Client: My target is a GIY-YIG domain-containing protein: MYYVYVLKNIRDDFYIGYTKNVERRLAEHQNQEDKSYKIVYYEVYAFEKDARNRERRFKYYGSAWRALKKRFTA

The starting design is an antibody Fv: VH: EVQLVESGGGLVQPGGSLRLSCAASGYNFLLRAINWVRQAPGKGLEWVGRIFPVLGIPQYSGKFKGRFTISADTSKNTAYLQMNSLRAEDTAVYYCARLKVLELPDPPVWGQGTLVTVSS VL: DIQMTQSPSSLSASVGDRVTITCRSSQSVIDDKGNNYLEWYQQKPGKAPKLLIYKASSLESGVPSRFSGSGSGTDFTLTISSLQPEDFATYYCFQTEDDPFTFGQGTKVEIK

How does it sit?

Consultant: Every structure and outcome here is a model prediction, with no experiment behind it. Numbering is sequential along each chain, and antibody residues are marked VH or VL.

VH Phe52, Leu55, Ile57 and Gln59, in CDR-H2, cover a largely hydrophobic target patch including Tyr3, Val22, Ile39 and Tyr42. On the target's adjoining helix, Glu23 meets VH Arg32, Ala33 and Val101, while target Arg24 meets VL Tyr37 and Thr96. VL Glu97 and Asp98 form salt bridges with target Lys20.

Client: How would you classify the effect of VH Arg50Pro/Val101Asp on binding?

Consultant: Greatly decreased, in the prediction. VH Arg50 only grazes the target, while VH Val101 rests against target Glu23. The variant has no reliable pose, but aspartate could repel Glu23, and proline could distort the antibody backbone. The start remains the working design.

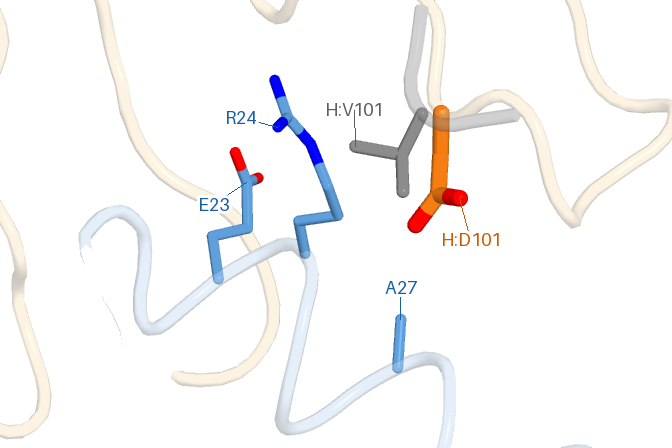
VH Val101Asp is laid onto the earlier pose, with the old side chain gray, the new one orange, and target Glu23, Arg24 and Ala27 blue. Each close-up shows one of several predicted models, with close polar atoms joined by dashes; some don't hold up in repeat predictions, and the text doesn't count them.

Client: Does VH Ile57Phe/Gln59Phe leave affinity intact?

Consultant: Yes, predicted affinity is about the same. VH Phe57 reaches target Val44 as well as Tyr42, while VH Phe59 keeps target Met1 but loses the hydrogen bond to Tyr3. Gain and loss may cancel, and neither mutation is kept.

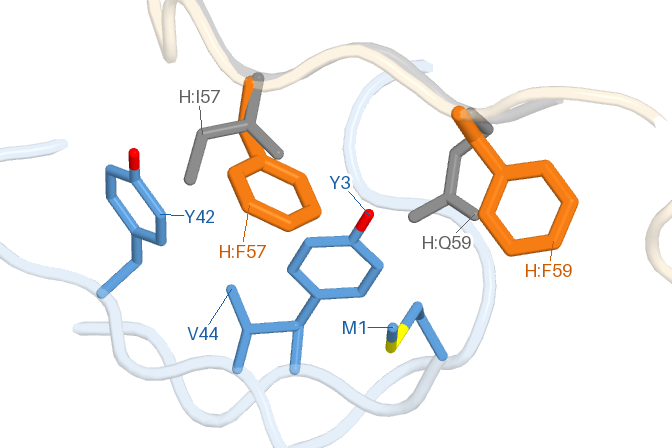
VH Ile57Phe/Gln59Phe is shown with target Met1, Tyr3, Tyr42 and Val44.

Client: Is VH Ile57Gly/VL Glu97Ser a stronger binder than the working design?

Consultant: No, it is predicted to be weaker, and cannot be placed with confidence. The shorter residues presumably give up packing on target Tyr42 and a salt bridge to target Lys20.

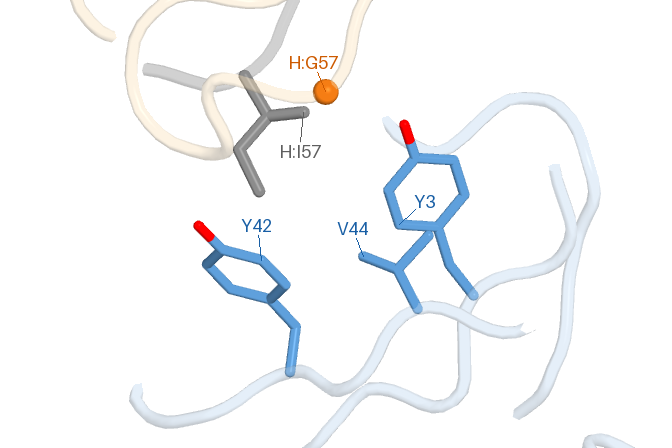
VH Ile57Gly is shown with target Tyr3, Tyr42 and Val44.

Client: What is the predicted consequence of VH Gln59Asn/VL Asp98Tyr?

Consultant: None. VH Asn59 still hydrogen-bonds to target Tyr3 but leaves Met1. VL Tyr98 loses the salt bridge to target Lys20, while VL Glu97 gains one with target Arg24, perhaps compensating. The working design stays.

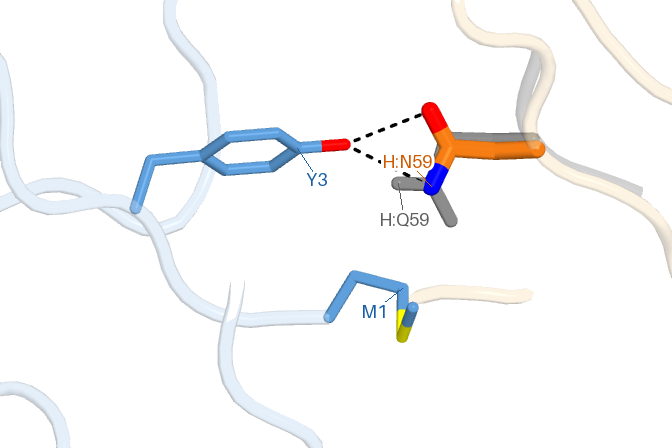
VH Gln59Asn is shown with target Met1 and Tyr3.

Client: With VH Val101Tyr/VL Asp98Tyr, does the antibody hold on any differently?

Consultant: Yes, its predicted hold is far weaker, with no dependable pose. Since VL Tyr98 is tolerated in the previous design, suspicion falls on VH Tyr101, whose ring may not fit where valine meets target Glu23.

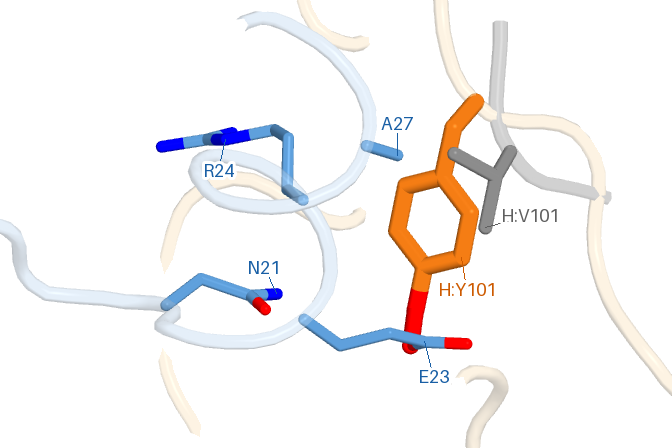
VH Val101Tyr is shown with target Asn21, Glu23, Arg24 and Ala27.

Client: Is binding increased, decreased or unchanged by VH Ala33Asn/VL Glu97Trp?

Consultant: Predicted binding is decreased, and the pose is uncertain. Asparagine may crowd the spot where the VH Ala33 backbone hydrogen-bonds to target Glu23, and tryptophan cannot replace the salt bridge to target Lys20.

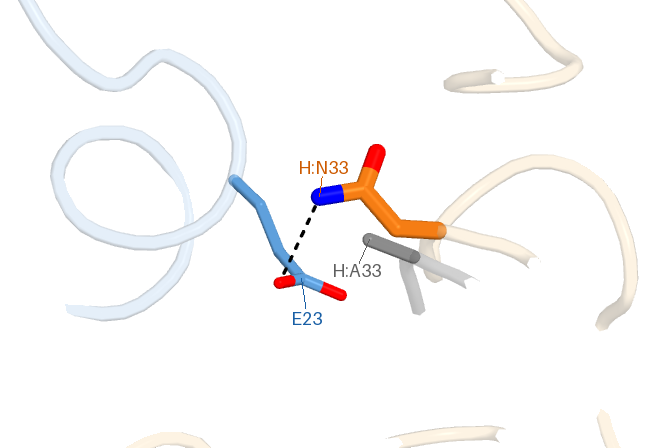
VH Ala33Asn is shown with target Glu23.

Client: Does VH Leu31Tyr/Phe52Leu leave affinity where it is?

Consultant: No, predicted affinity actually increases. VH Leu31 hardly reaches the target, whereas tyrosine lies against target Leu26. VH Leu52 gives up that same residue but keeps target Val22 and Glu23, and VH Leu55 slips off target Ile39. The new ring may take over covering Leu26 from the old one. Both mutations enter the working design.

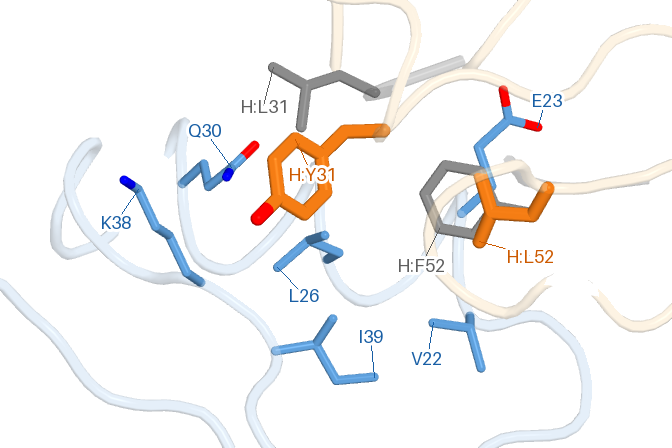
VH Leu31Tyr/Phe52Leu is shown with target Val22, Glu23, Leu26 and their neighbours.

Client: Does VH Val54Pro/Ile57Gln bind more strongly than this working design?

Consultant: No, it is modelled as weaker. VH Pro54 keeps valine's contact with target Ile39, but polar VH Gln57 only skims target Tyr42, where isoleucine packs. Lost hydrophobic contact is plausible, though proline may also strain the loop.

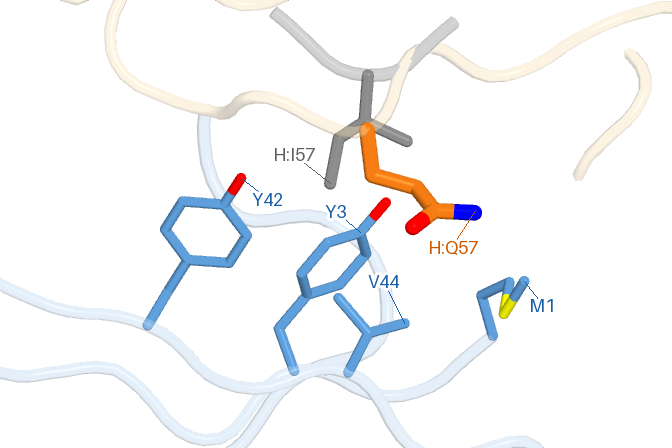
VH Ile57Gln is shown with target Met1, Tyr3, Tyr42 and Val44.

Client: What verdict describes the predicted effect of VH Ile57Phe/VL Thr96Asp?

Consultant: Improvement. VH Phe57 spreads beyond target Tyr42 to Tyr3 and Val44. VL Asp96 keeps the backbone hydrogen bond to target Arg24 and brings a complementary charge near it. Either could help, and both are carried forward.

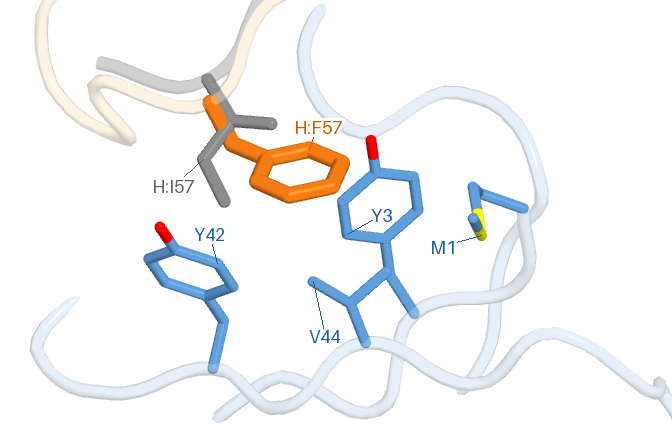
VH Ile57Phe is shown with target Met1, Tyr3, Tyr42 and Val44.

Client: If we swap in VH Ala33Ser/Phe57Ile, does the hold change?

Consultant: Not really; the prediction is much as before. VH Ser33 adds a side-chain hydrogen bond to target Glu23, and VH Glu103 picks up target Arg24. These may offset VH Ile57 losing target Tyr3 and Val44. Neither mutation is adopted.

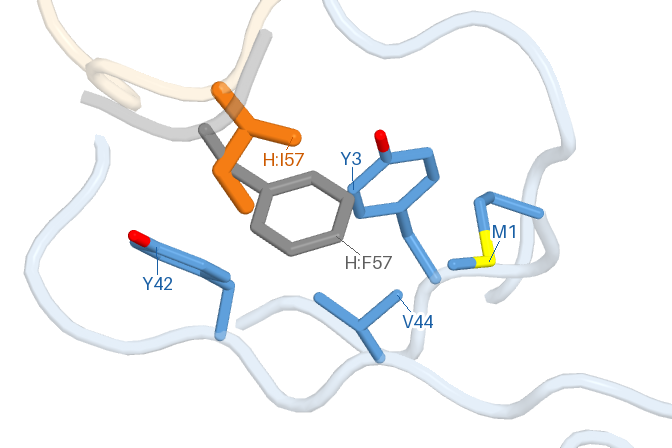
VH Phe57Ile is shown with target Met1, Tyr3, Tyr42 and Val44.

Client: How do you classify binding with VH Leu55Met/Val101Glu?

Consultant: Decreased, as modelled. VH Met55 retains leucine's contacts and adds target Ile39. VH Glu101 reaches target Arg24 and Ala27 but puts a negative charge beside Glu23. Repulsion is the likelier cause, consistent with the earlier aspartate there.

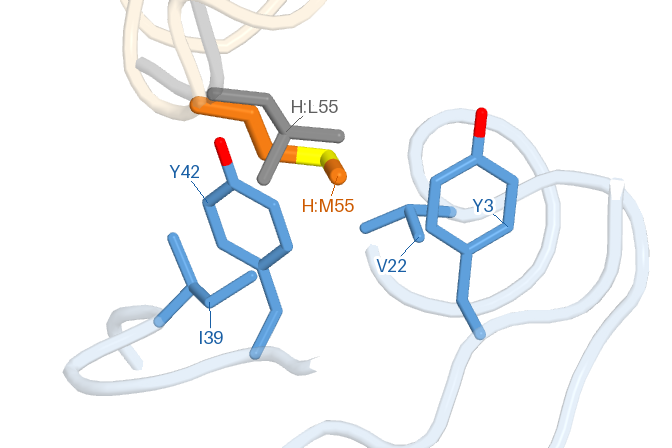
VH Leu55Met is shown with target Tyr3, Val22, Ile39 and Tyr42.

Client: Is affinity intact after VH Leu52Ile/Leu55Phe?

Consultant: No, predicted affinity drops sharply. VH Ile52 loses target Val22. VH Phe55 gains target Ile39, but VH Val54 loses it, and VH Phe57 and Gln59 both let go of target Tyr3. Altered branching and added bulk may unsettle the whole loop.

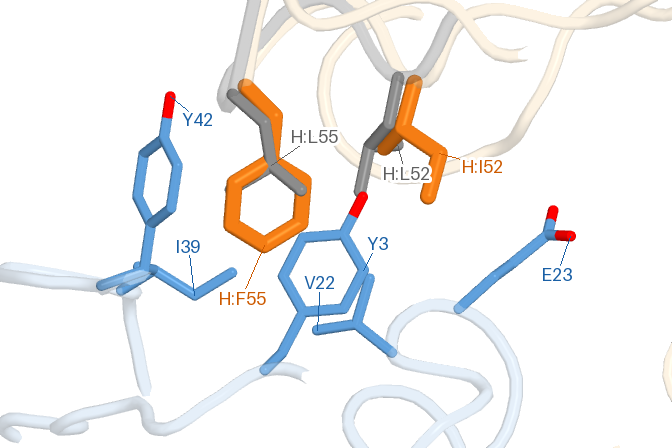
VH Leu52Ile/Leu55Phe is shown with target Tyr3, Val22, Glu23, Ile39 and Tyr42.

Client: Is VH Leu55Trp/Phe57Val stronger than the working design?

Consultant: No, it is predicted to be far weaker. VH Trp55 takes target Ile39 from VH Val54 and loses the backbone hydrogen bond to target Tyr42. VH Val57 falls short of target Tyr3 and Val44. One side chain seems too large, the other too small.

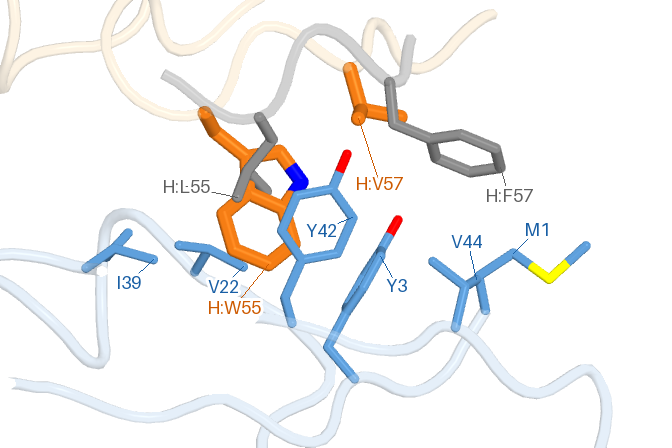
VH Leu55Trp/Phe57Val is shown with target residues including Tyr3, Ile39, Tyr42 and Val44.

Client: What is predicted for VH Tyr31Glu/Glu103Asp?

Consultant: Improvement. Where tyrosine simply lies against target Leu26 and Lys38, VH Glu31 keeps the Leu26 contact, forms a salt bridge with Lys38 and hydrogen-bonds to target Gln30. VH Asp103 withdraws from the interface, possibly easing repulsion from target Glu28. VH Leu102 settles onto target Arg24, Ala27 and Glu28, while VH Leu104 leaves Ala27. Both mutations join the working design.

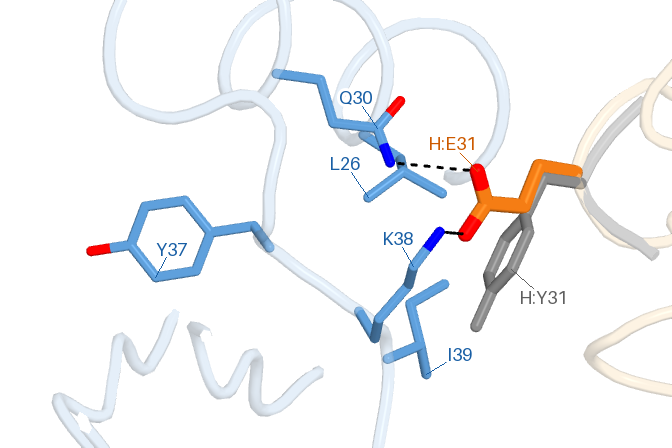
VH Tyr31Glu is shown with target Leu26, Gln30, Tyr37, Lys38 and Ile39.

Client: Does VH Glu31Tyr/Phe57Ile hold the target any differently?

Consultant: Yes, its modelled hold weakens. VH Tyr31 touches target Leu26, Lys38 and Ile39 without glutamate's salt bridge or hydrogen bond, and VH Ile57 keeps only target Tyr42. Both losses may contribute.

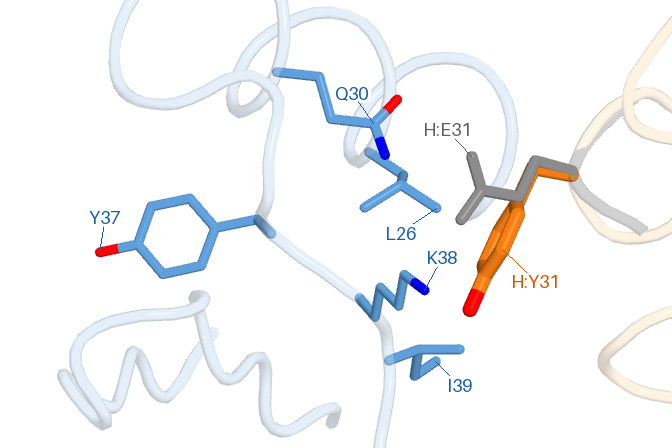
VH Glu31Tyr is shown with target Leu26, Gln30, Tyr37, Lys38 and Ile39.

Client: Does VH Glu31Tyr/VL Tyr37Arg increase binding, decrease it or leave it unchanged?

Consultant: It decreases predicted binding. VH Tyr31 again lacks the polar links, and VL Arg37 sets a positive charge against target Arg24, probably a poorer partner than tyrosine. VH Leu102 also leaves the helix as VH Asp103 approaches the like-charged target Glu28.

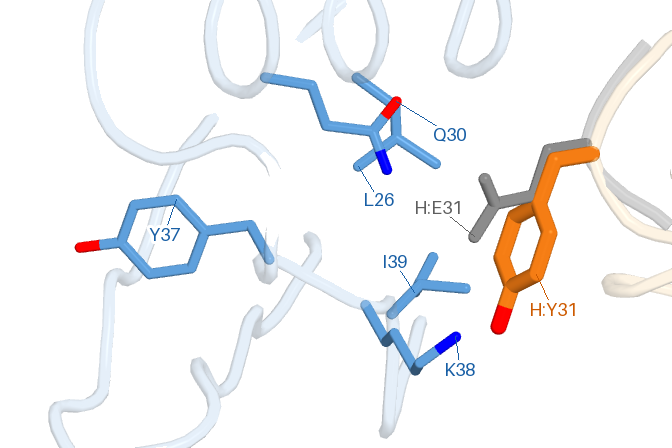
VH Glu31Tyr appears beside target Leu26, Gln30, Tyr37, Lys38 and Ile39.

Client: Does VH Leu104Phe/VL Tyr37Trp leave affinity intact?

Consultant: Yes, computed affinity is intact. VL Trp37 lies on target Arg24 as tyrosine does. VH Phe104 loses target Asn31, which VH Leu102 picks up while leaving Arg24. Packing by VH Phe57 on target Tyr42 and VH Gln59 on target Met1 also goes, so the contacts do not readily explain the tie. The working design stays.

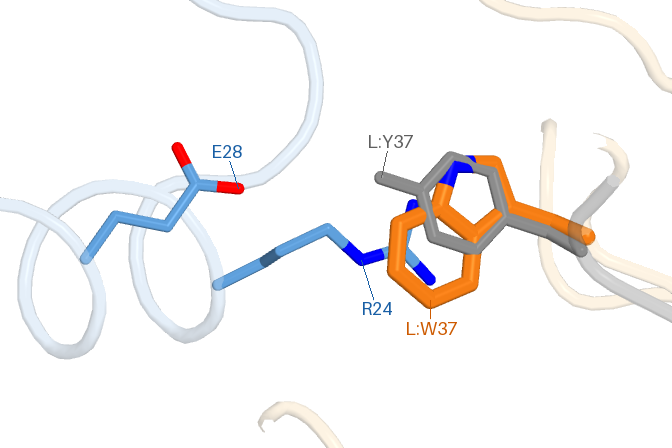
VL Tyr37Trp is shown with target Arg24 and Glu28.

Client: Which design is best overall?

Consultant: The one carrying VH Leu31Glu/Phe52Leu/Ile57Phe/Glu103Asp and VL Thr96Asp: VH: EVQLVESGGGLVQPGGSLRLSCAASGYNFLERAINWVRQAPGKGLEWVGRILPVLGFPQYSGKFKGRFTISADTSKNTAYLQMNSLRAEDTAVYYCARLKVLDLPDPPVWGQGTLVTVSS VL: DIQMTQSPSSLSASVGDRVTITCRSSQSVIDDKGNNYLEWYQQKPGKAPKLLIYKASSLESGVPSRFSGSGSGTDFTLTISSLQPEDFATYYCFQDEDDPFTFGQGTKVEIK

It is predicted to bind far better than the start, with a confidently modelled interface in which VL Asp96 also forms a salt bridge with target Arg24.

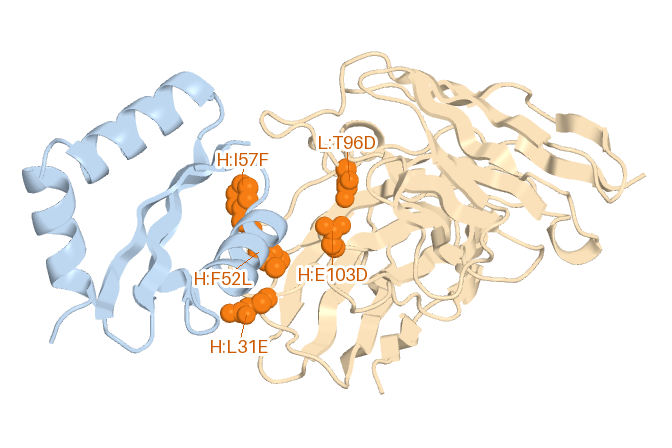
The final complex shows the target in pale blue, the antibody in pale orange and side chains that differ from the start as orange spheres.

Client: What does this target want from a binder?

Consultant: The mutations come in pairs, so individual preferences are inferred. The predictions favor closely fitting hydrophobic side chains in CDR-H2: leucines at VH 52 and 55 around target Val22, the backbone bond to target Tyr42 preserved, and phenylalanine at VH 57 across target Tyr3, Tyr42 and Val44, although isoleucine can serve there alongside VH Ser33.

They also favor complementary charges: VH Glu31 for target Lys38, VH Arg32 for target Glu23, VL Asp96 for target Arg24 and VL Glu97 for target Lys20. Along the helix, they favor a small residue at VH 33, valine at VH 101, leucine at VH 102 and an aromatic ring at VL 37.

They disfavor acids or a large ring at VH 101, aromatic bulk at VH 55, glycine or glutamine at VH 57, and a positive charge facing target Arg24.